Fitting a nanobody to the helix and strands of subtilisin inhibitor 1

How do you grip a surface made largely of small and greasy side chains? The site on subtilisin inhibitor 1, a protein from the grass family, offers a helix lined with alanine, threonine and leucine, next to strands bearing valine and isoleucine. Hydrocarbon has no charge to pair with, so a binder must match its shape while accommodating the polar groups scattered around it.

The target sequence is: MSKSSWPELVGVLATLAATQIALDRPDVAVEVLPPGAPLTPDYNPERVRVFIDNSGIVSQTPTIG

The starting nanobody is: QVQLQESGGGLVQAGGSLRLSCAASGSITSFDSMGWYRQAPGKLRELVAAIMSDGRTIYADSVKGRFTISRDNAKNTVYLQMNSLKAEDTAVYYCNALELRGGRLDDYWGQGTQVTVSS

This is the structural model for those sequences.
Amino acid sequence: MSKSSWPELVGVLATLAATQIALDRPDVAVEVLPPGAPLTPDYNPERVRVFIDNSGIVSQTPTIG
Amino acid sequence: QVQLQESGGGLVQAGGSLRLSCAASGSITSFDSMGWYRQAPGKLRELVAAIMSDGRTIYADSVKGRFTISRDNAKNTVYLQMNSLKAEDTAVYYCNALELRGGRLDDYWGQGTQVTVSS
Repeated sequence: MSKSSWPELVGVLATLAATQIALDRPDVAVEVLPPGAPLTPDYNPERVRVFIDNSGIVSQTPTIG
Repeated sequence: QVQLQESGGGLVQAGGSLRLSCAASGSITSFDSMGWYRQAPGKLRELVAAIMSDGRTIYADSVKGRFTISRDNAKNTVYLQMNSLKAEDTAVYYCNALELRGGRLDDYWGQGTQVTVSS
């Protein structure tokens, strides 16, 4: 099955996380989001949102959508 | 704005080697990562190798043991040494850089260099 969730990347620097996601799924676009960023409430099967804290560390499990 | 320019591509026989270079128009020490992607006709662009600002490297399984990424900060250049080349390595190779600025991930791309591996 295609990977759709990266729980192992919580606590990883955003650039390393984005690189690992690109390695695993070349078909998705990575969108890095700072705290409080406004979100479109849509679903996109070719997108992974990567939420980061103020230090640039992944704060939530990156997931397709 | 930083520009990335690839060089070193060409035609090579299977089993041969090439070294790709990616020269930046400014300092590469500000990038959080640099790397190489490749795209063959009709296929998605895929990550080949990346090097992080702390020196950590990532490789696609298909190139592990054959390709080596390195950088020279003084020359503002990233290299990809490609050994034991196979026909499936034929692609346009793109240099990439990533910079995290204030919660925004900026990416920079070169124009690409063709690598063709003949059997």

All structures and outcomes here come from computation, and no affinity has been measured. Residues are numbered sequentially along each chain, without an antibody numbering scheme.

At the start, the nanobody's Asp32 in CDR1 rests against target Thr15, while Met52 and Ile58 in CDR2 cover Leu16 and Thr19 on the same helix. Framework residues Leu44 and Leu47 meet target Asp27 and Leu23, respectively. In CDR3, Leu100 reaches target Ile52 and Leu105 reaches target Val32. Each mutant is compared with its parent, the best design up to that point.

What happens when Arg56Tyr in CDR2 is combined with Leu100Met and Gly103His in CDR3? Predicted affinity rises, and this mutant becomes the parent. Tyr56 lies against target Leu16, which the arginine only grazed, and Met100 keeps the contact with target Ile52. Where glycine offered little, His103 leans on target Pro34 and hydrogen-bonds to target Asn54. Framework Tyr37 also picks up target Ala22. More buried surface is a plausible explanation, though this mutant alone cannot divide the credit.

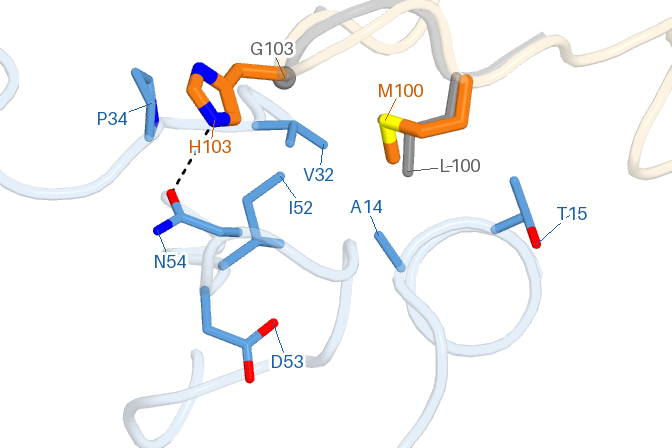
Gly103His and Leu100Met near target Val32, Pro34, Ile52 and Asn54, with old side chains in gray, new ones in orange and target residues in blue. Here and below, any dashes link polar atoms that lie close in one sampled model; the text counts only contacts that most of the models share.

How does Asp32Tyr fare in CDR1? It brings a large predicted loss. The aspartate sits against target Thr15, whereas the tyrosine mutant cannot be placed reliably on the target. The ring may be too bulky, or the carboxylate may matter, but there are no trustworthy new contacts to consult.

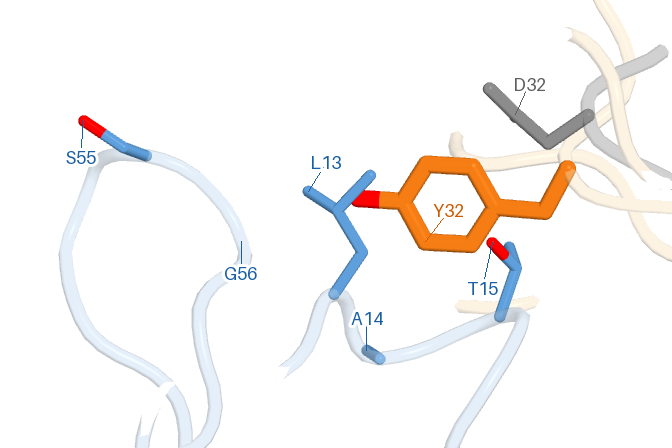
Asp32Tyr, overlaid on the parent's pose beside target Leu13, Ala14 and Thr15.

What about Ile58Thr in CDR2 with Leu98Phe and Leu105Ser in CDR3? This mutant is predicted to bind far more weakly, and no dependable complex emerges. In the parent, Ile58 covers target Leu16 and Thr19, Leu105 covers target Val32, and Leu98 just brushes the helix. Two hydrophobic contact residues become smaller and polar while a marginal one grows, and any of these changes could contribute.

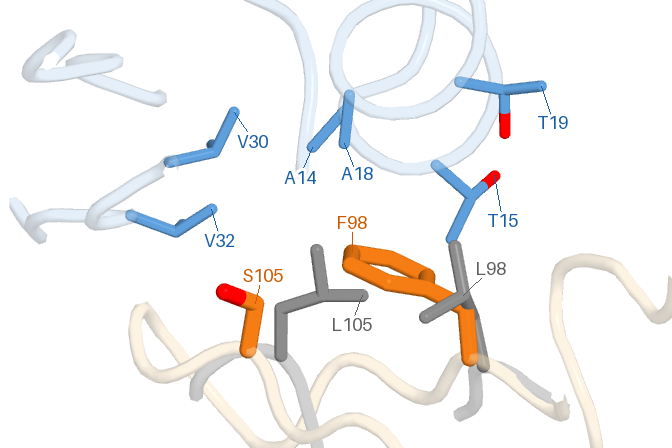
Leu105Ser and Leu98Phe on the parent's pose, near target Thr15, Thr19 and Val32.

What does Ile58Phe do on its own? Predicted affinity falls sharply, leaving the binding geometry uncertain. Phenylalanine is also hydrophobic, so greasiness alone does not seem sufficient here. The branched isoleucine probably fits against target Leu16 and Thr19 in a way that a larger, flat ring cannot.

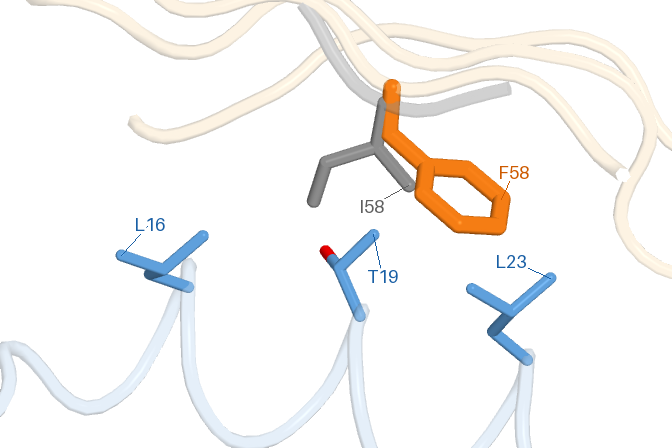
Ile58Phe superimposed on the parent's pose, with target Leu16, Thr19 and Leu23.

And Leu105Asn, a single change in CDR3? It is predicted to impair binding severely. The parent's leucine meets target Val32, hydrocarbon against hydrocarbon, while the mutant has no convincing placement. Asparagine is roughly similar in shape, but burying its amide against valine would presumably sacrifice hydrogen bonds to water without replacing them.

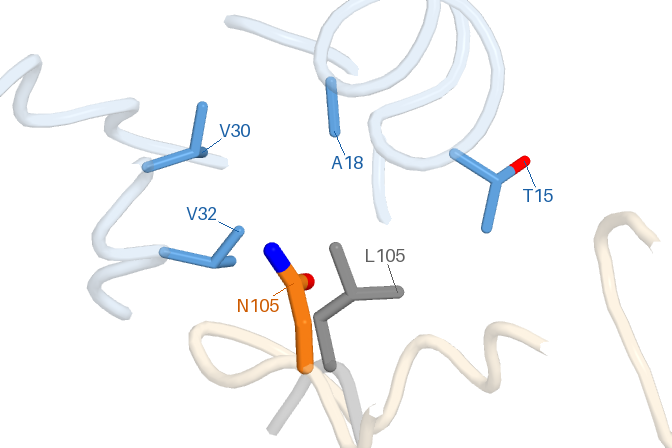
Leu105Asn on the parent's pose, alongside target Thr15, Ala18, Val30 and Val32.

How do Ser33Asn, Met52Phe and Leu105Val, one in each CDR, behave together? They underperform by a wide margin in silico. The parent's Ser33 only skims target Thr19, but Met52 lies across target Leu16 and Thr19, and Leu105 touches target Val32. A rigid ring may not follow the helix as methionine does, and valine may fall short of its partner. Without a reliable model of the mutant complex, both ideas remain guesses.

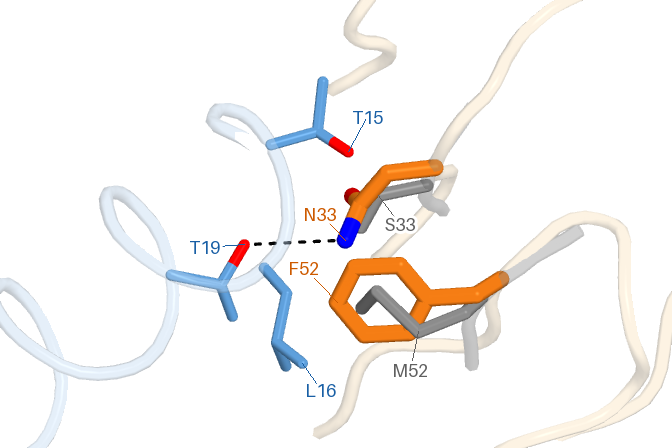
Met52Phe and Ser33Asn next to target Thr15, Leu16 and Thr19.

What follows from Tyr59Arg in CDR2, plus Met100Tyr and Leu105Gly? The result is a heavy predicted loss, with no well-defined bound arrangement. Glycine removes the side chain that met target Val32, tyrosine adds bulk where methionine met target Ile52, and arginine puts a charge where Tyr59 lightly touched target Leu23. The glycine is a reasonable suspect given Leu105Asn, but its effect is not isolated.

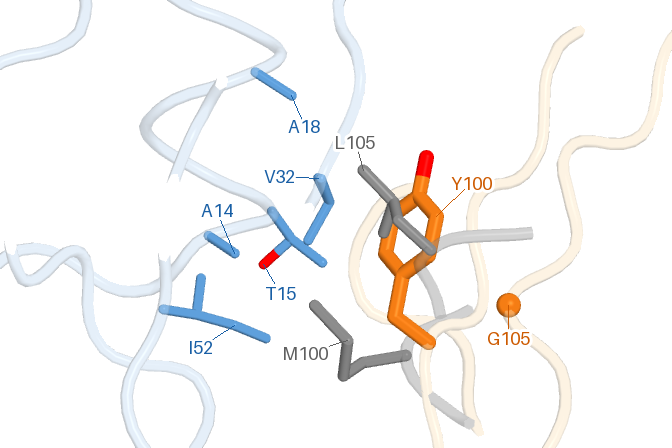
Met100Tyr and Leu105Gly overlaid on the parent's pose, near target Ala18, Val32 and Ile52.

What if Tyr56Arg restores the starting residue in CDR2? Predicted affinity falls, so the tyrosine stays. Close contact with target Leu16 dwindles to a glancing one, and the nanobody's Tyr37 loses target Ala22. This single reversal shows that Tyr56 contributes to the parent's predicted binding, probably because an aromatic face covers leucine better than a flexible, charged side chain does.

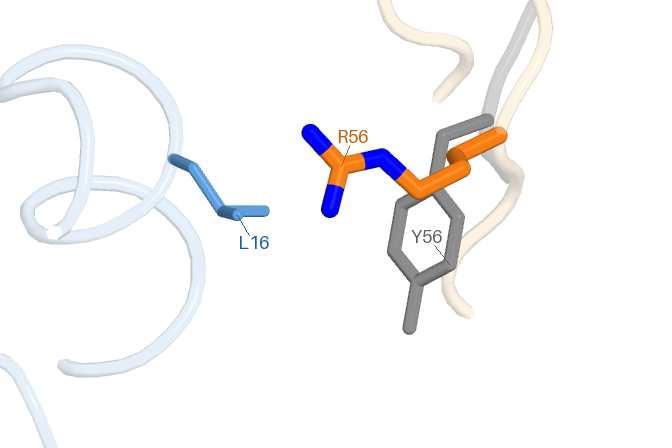
Tyr56Arg beside target Leu16.

How does the same loop respond to Met52Ala? The mutant is predicted to bind much more weakly, and its position on the target is unresolved. Methionine spans target Leu16 and Thr19, a distance that alanine's lone methyl group is unlikely to cover. Trimming it probably leaves a gap over the helix.

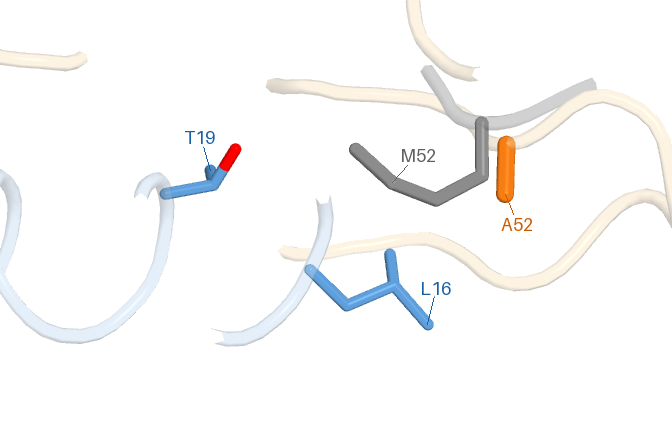
Met52Ala with target Leu16 and Thr19.

What about returning to leucine in CDR3 with Met100Leu? Predicted binding is essentially unchanged, and the parent keeps Met100. Both side chains contact target Ile52, and leucine also reaches target Ala14 and Gly56. Those additions bring no evident benefit, which suggests that either of these similarly sized hydrophobic residues will serve.

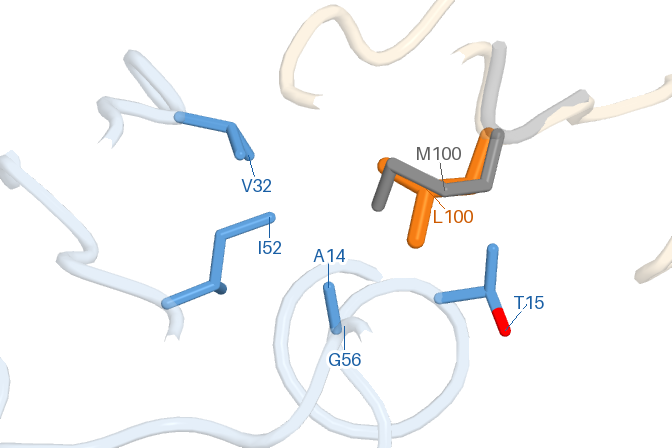
Met100Leu among target Ala14, Ile52 and Gly56.

Where does the combination of Ala50Gly, Ile58Phe and Leu105Tyr lead? Predicted affinity drops steeply, and no credible complex is found. In CDR2, Ala50 had only a faint contact with target Thr19. The other mutations put rings in place of the aliphatic side chains facing target Leu16, Thr19 and Val32. Ile58Phe already gives a large predicted loss alone, so little can be concluded about its companions.

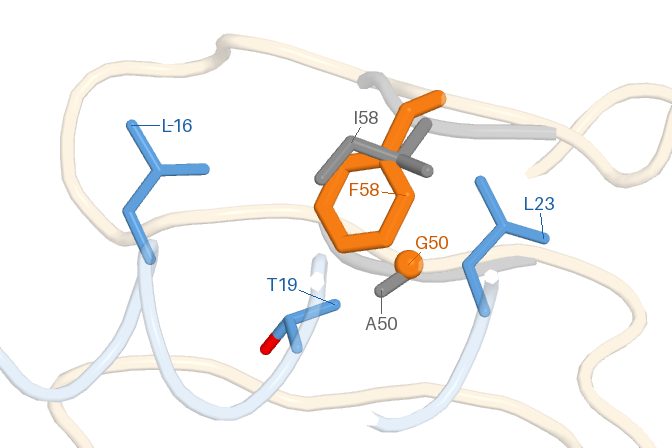
Ile58Phe and Ala50Gly on the parent's pose, by target Leu16, Thr19 and Leu23.

What is the effect of His103Leu in CDR3? It outperforms the parent in silico and is carried forward, along with Tyr56 and Met100. Histidine touched target Pro34 and hydrogen-bonded to target Asn54. Leucine gives up that bond but nestles against the target's Pro34, Ile52 and Asn54, while the nanobody's Met100 loses its hold on that isoleucine. A hydrogen bond near the surface competes with water, so broader nonpolar contact may well be worth more here.

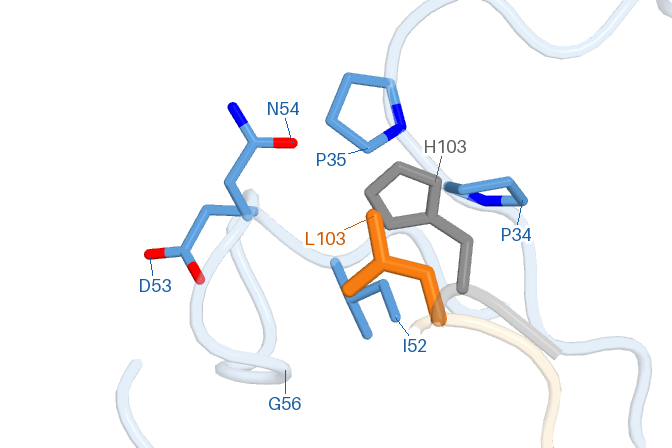
His103Leu near target Pro34, Ile52 and Asn54.

How does this new parent take Met52Lys, Tyr56Arg and Leu103Gly? The set is predicted to impair binding greatly, and the nanobody adopts a different pose. Lys52 trades methionine's contacts with target Leu16 and Thr19 for a hydrogen bond to target Gln20 and a salt bridge with target Asp24. Arg56 leaves target Leu16, pairs with the same aspartate and hydrogen-bonds to the backbone of target Leu23. Gly103 retains none of leucine's contacts and merely grazes target Glu8. The new polar links apparently fail to repay the lost hydrophobic packing.

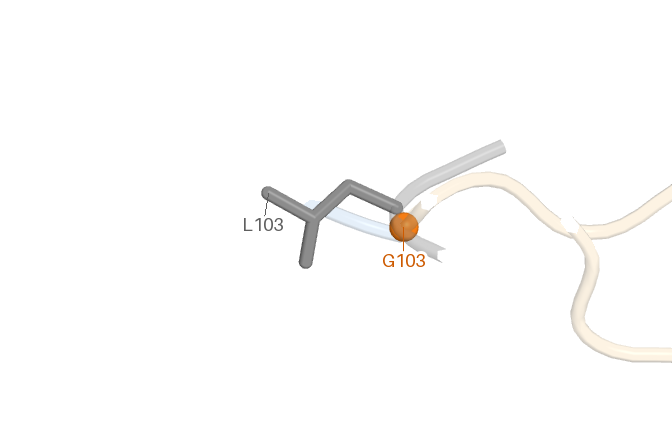
Leu103Gly, with the parent laid onto the mutant's pose and no target residue near enough to draw.

What comes of Ala50Met, Tyr56Phe and Leu103Asn together? This is a large predicted loss, with no reliable structure to explain it. Methionine adds bulk where alanine scarcely reached target Thr19, and phenylalanine drops the hydroxyl from the ring that covered target Leu16. Asparagine brings an amide to the spot facing target Pro34, Ile52 and Asn54. Crowding and misplaced polarity are both plausible, but the three effects cannot be separated.

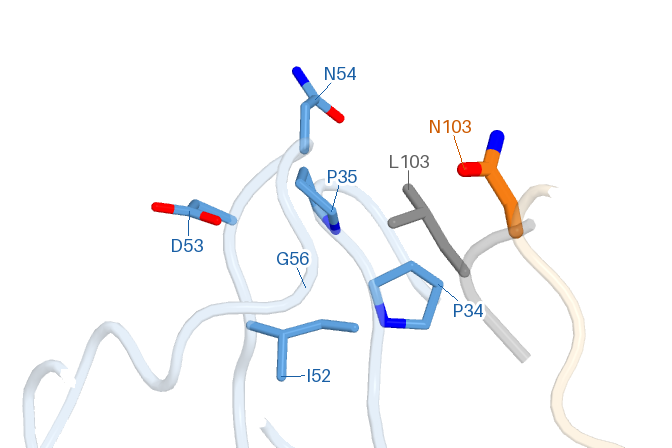
Leu103Asn superimposed on the parent's pose, with target Pro34, Ile52 and Asn54.

How does the isomer swap Leu103Ile compare? It underperforms in silico, so leucine remains. Isoleucine keeps target Pro34 and Asn54 but misses target Ile52. Elsewhere, the nanobody's Leu98 gains contact with target Thr15, and its Leu44 loses target Pro26. Moving the branch closer to the backbone seems to make this side chain a poorer fit against the strand.

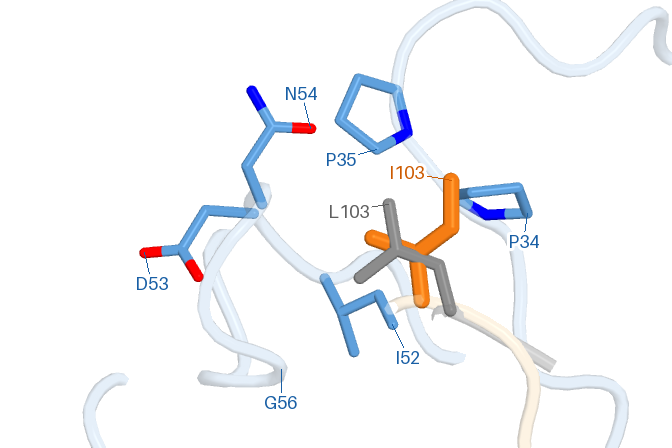
Leu103Ile alongside target Pro34, Ile52 and Asn54.

Back in CDR1, what does Asp32Thr do? It is predicted to weaken binding drastically, and the mutant cannot be positioned with confidence. Threonine is far smaller than the tyrosine tried earlier, so bulk alone is an unlikely explanation for both results. Something more specific to aspartate may be needed beside target Thr15.

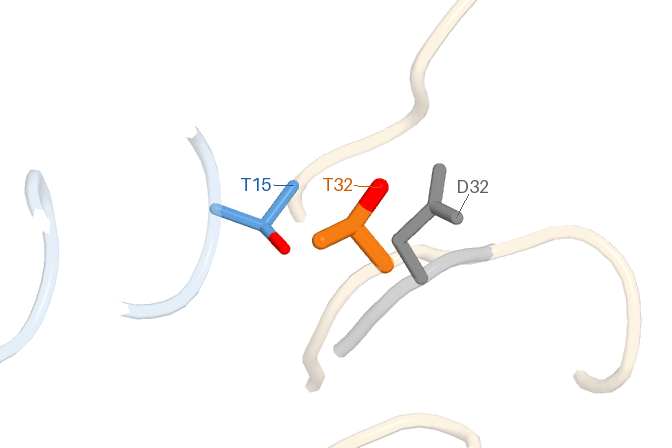
Asp32Thr on the parent's pose, next to target Thr15.

And what of Asp32Asn, which exchanges the carboxylate for an amide? Predicted affinity falls a long way, again without a dependable complex. Asparagine nearly matches aspartate in size, and all three replacements remove the negative charge. That charge, or the carboxylate's hydrogen-bonding pattern, may help shape the loop. The parent's simple contact with target Thr15 does not explain such sensitivity.

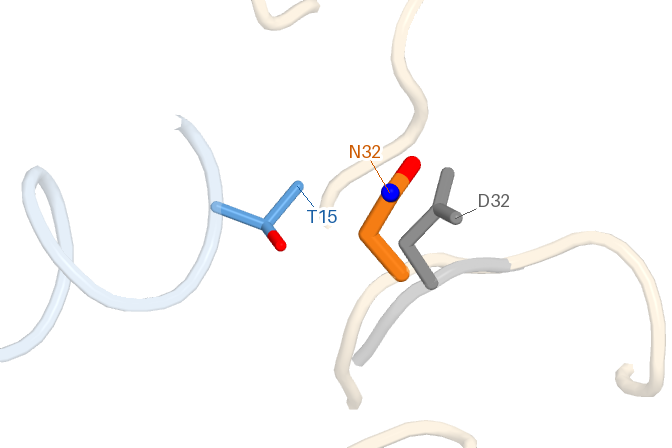
Asp32Asn overlaid on the parent's pose, with target Thr15.

The best design overall is the His103Leu mutant, which differs from the start by Arg56Tyr, Leu100Met and Gly103Leu. It is predicted to bind far more tightly than the starting nanobody, although confidence in its modelled interface is only moderate.

Its sequence is: QVQLQESGGGLVQAGGSLRLSCAASGSITSFDSMGWYRQAPGKLRELVAAIMSDGYTIYADSVKGRFTISRDNAKNTVYLQMNSLKAEDTAVYYCNALEMRGLRLDDYWGQGTQVTVSS

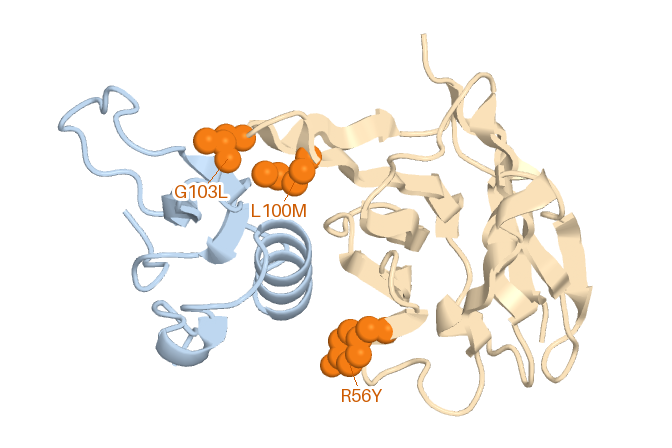
The whole final complex, with the target in pale blue, the nanobody in pale orange and the side chains that differ from the start as orange spheres.

What the predictions favor for this target is closely fitted hydrophobic cover on both the helix and the strands. Over target Leu16 and Thr19, they prefer a long, flexible methionine at nanobody position 52 and a branched isoleucine at 58, with a tyrosine at 56 adding cover on Leu16. In CDR3, they prefer leucine at 105 against target Val32 and leucine at 103 against target Pro34, Ile52 and Asn54. Nanobody position 100 accepts methionine or leucine, at least alongside His103. Framework Tyr37, Leu44 and Leu47 extend the interface, though no mutant tests them.

The predictions also favor keeping the nanobody's Asp32, where even asparagine is a poor substitute. They argue against cutting its Met52 down to alanine, putting phenylalanine at 58 or asparagine at 105, and exchanging the hydrophobic cover on the helix for positive charges. Shape appears to count as much as greasiness, since even leucine and isoleucine are not interchangeable at position 103.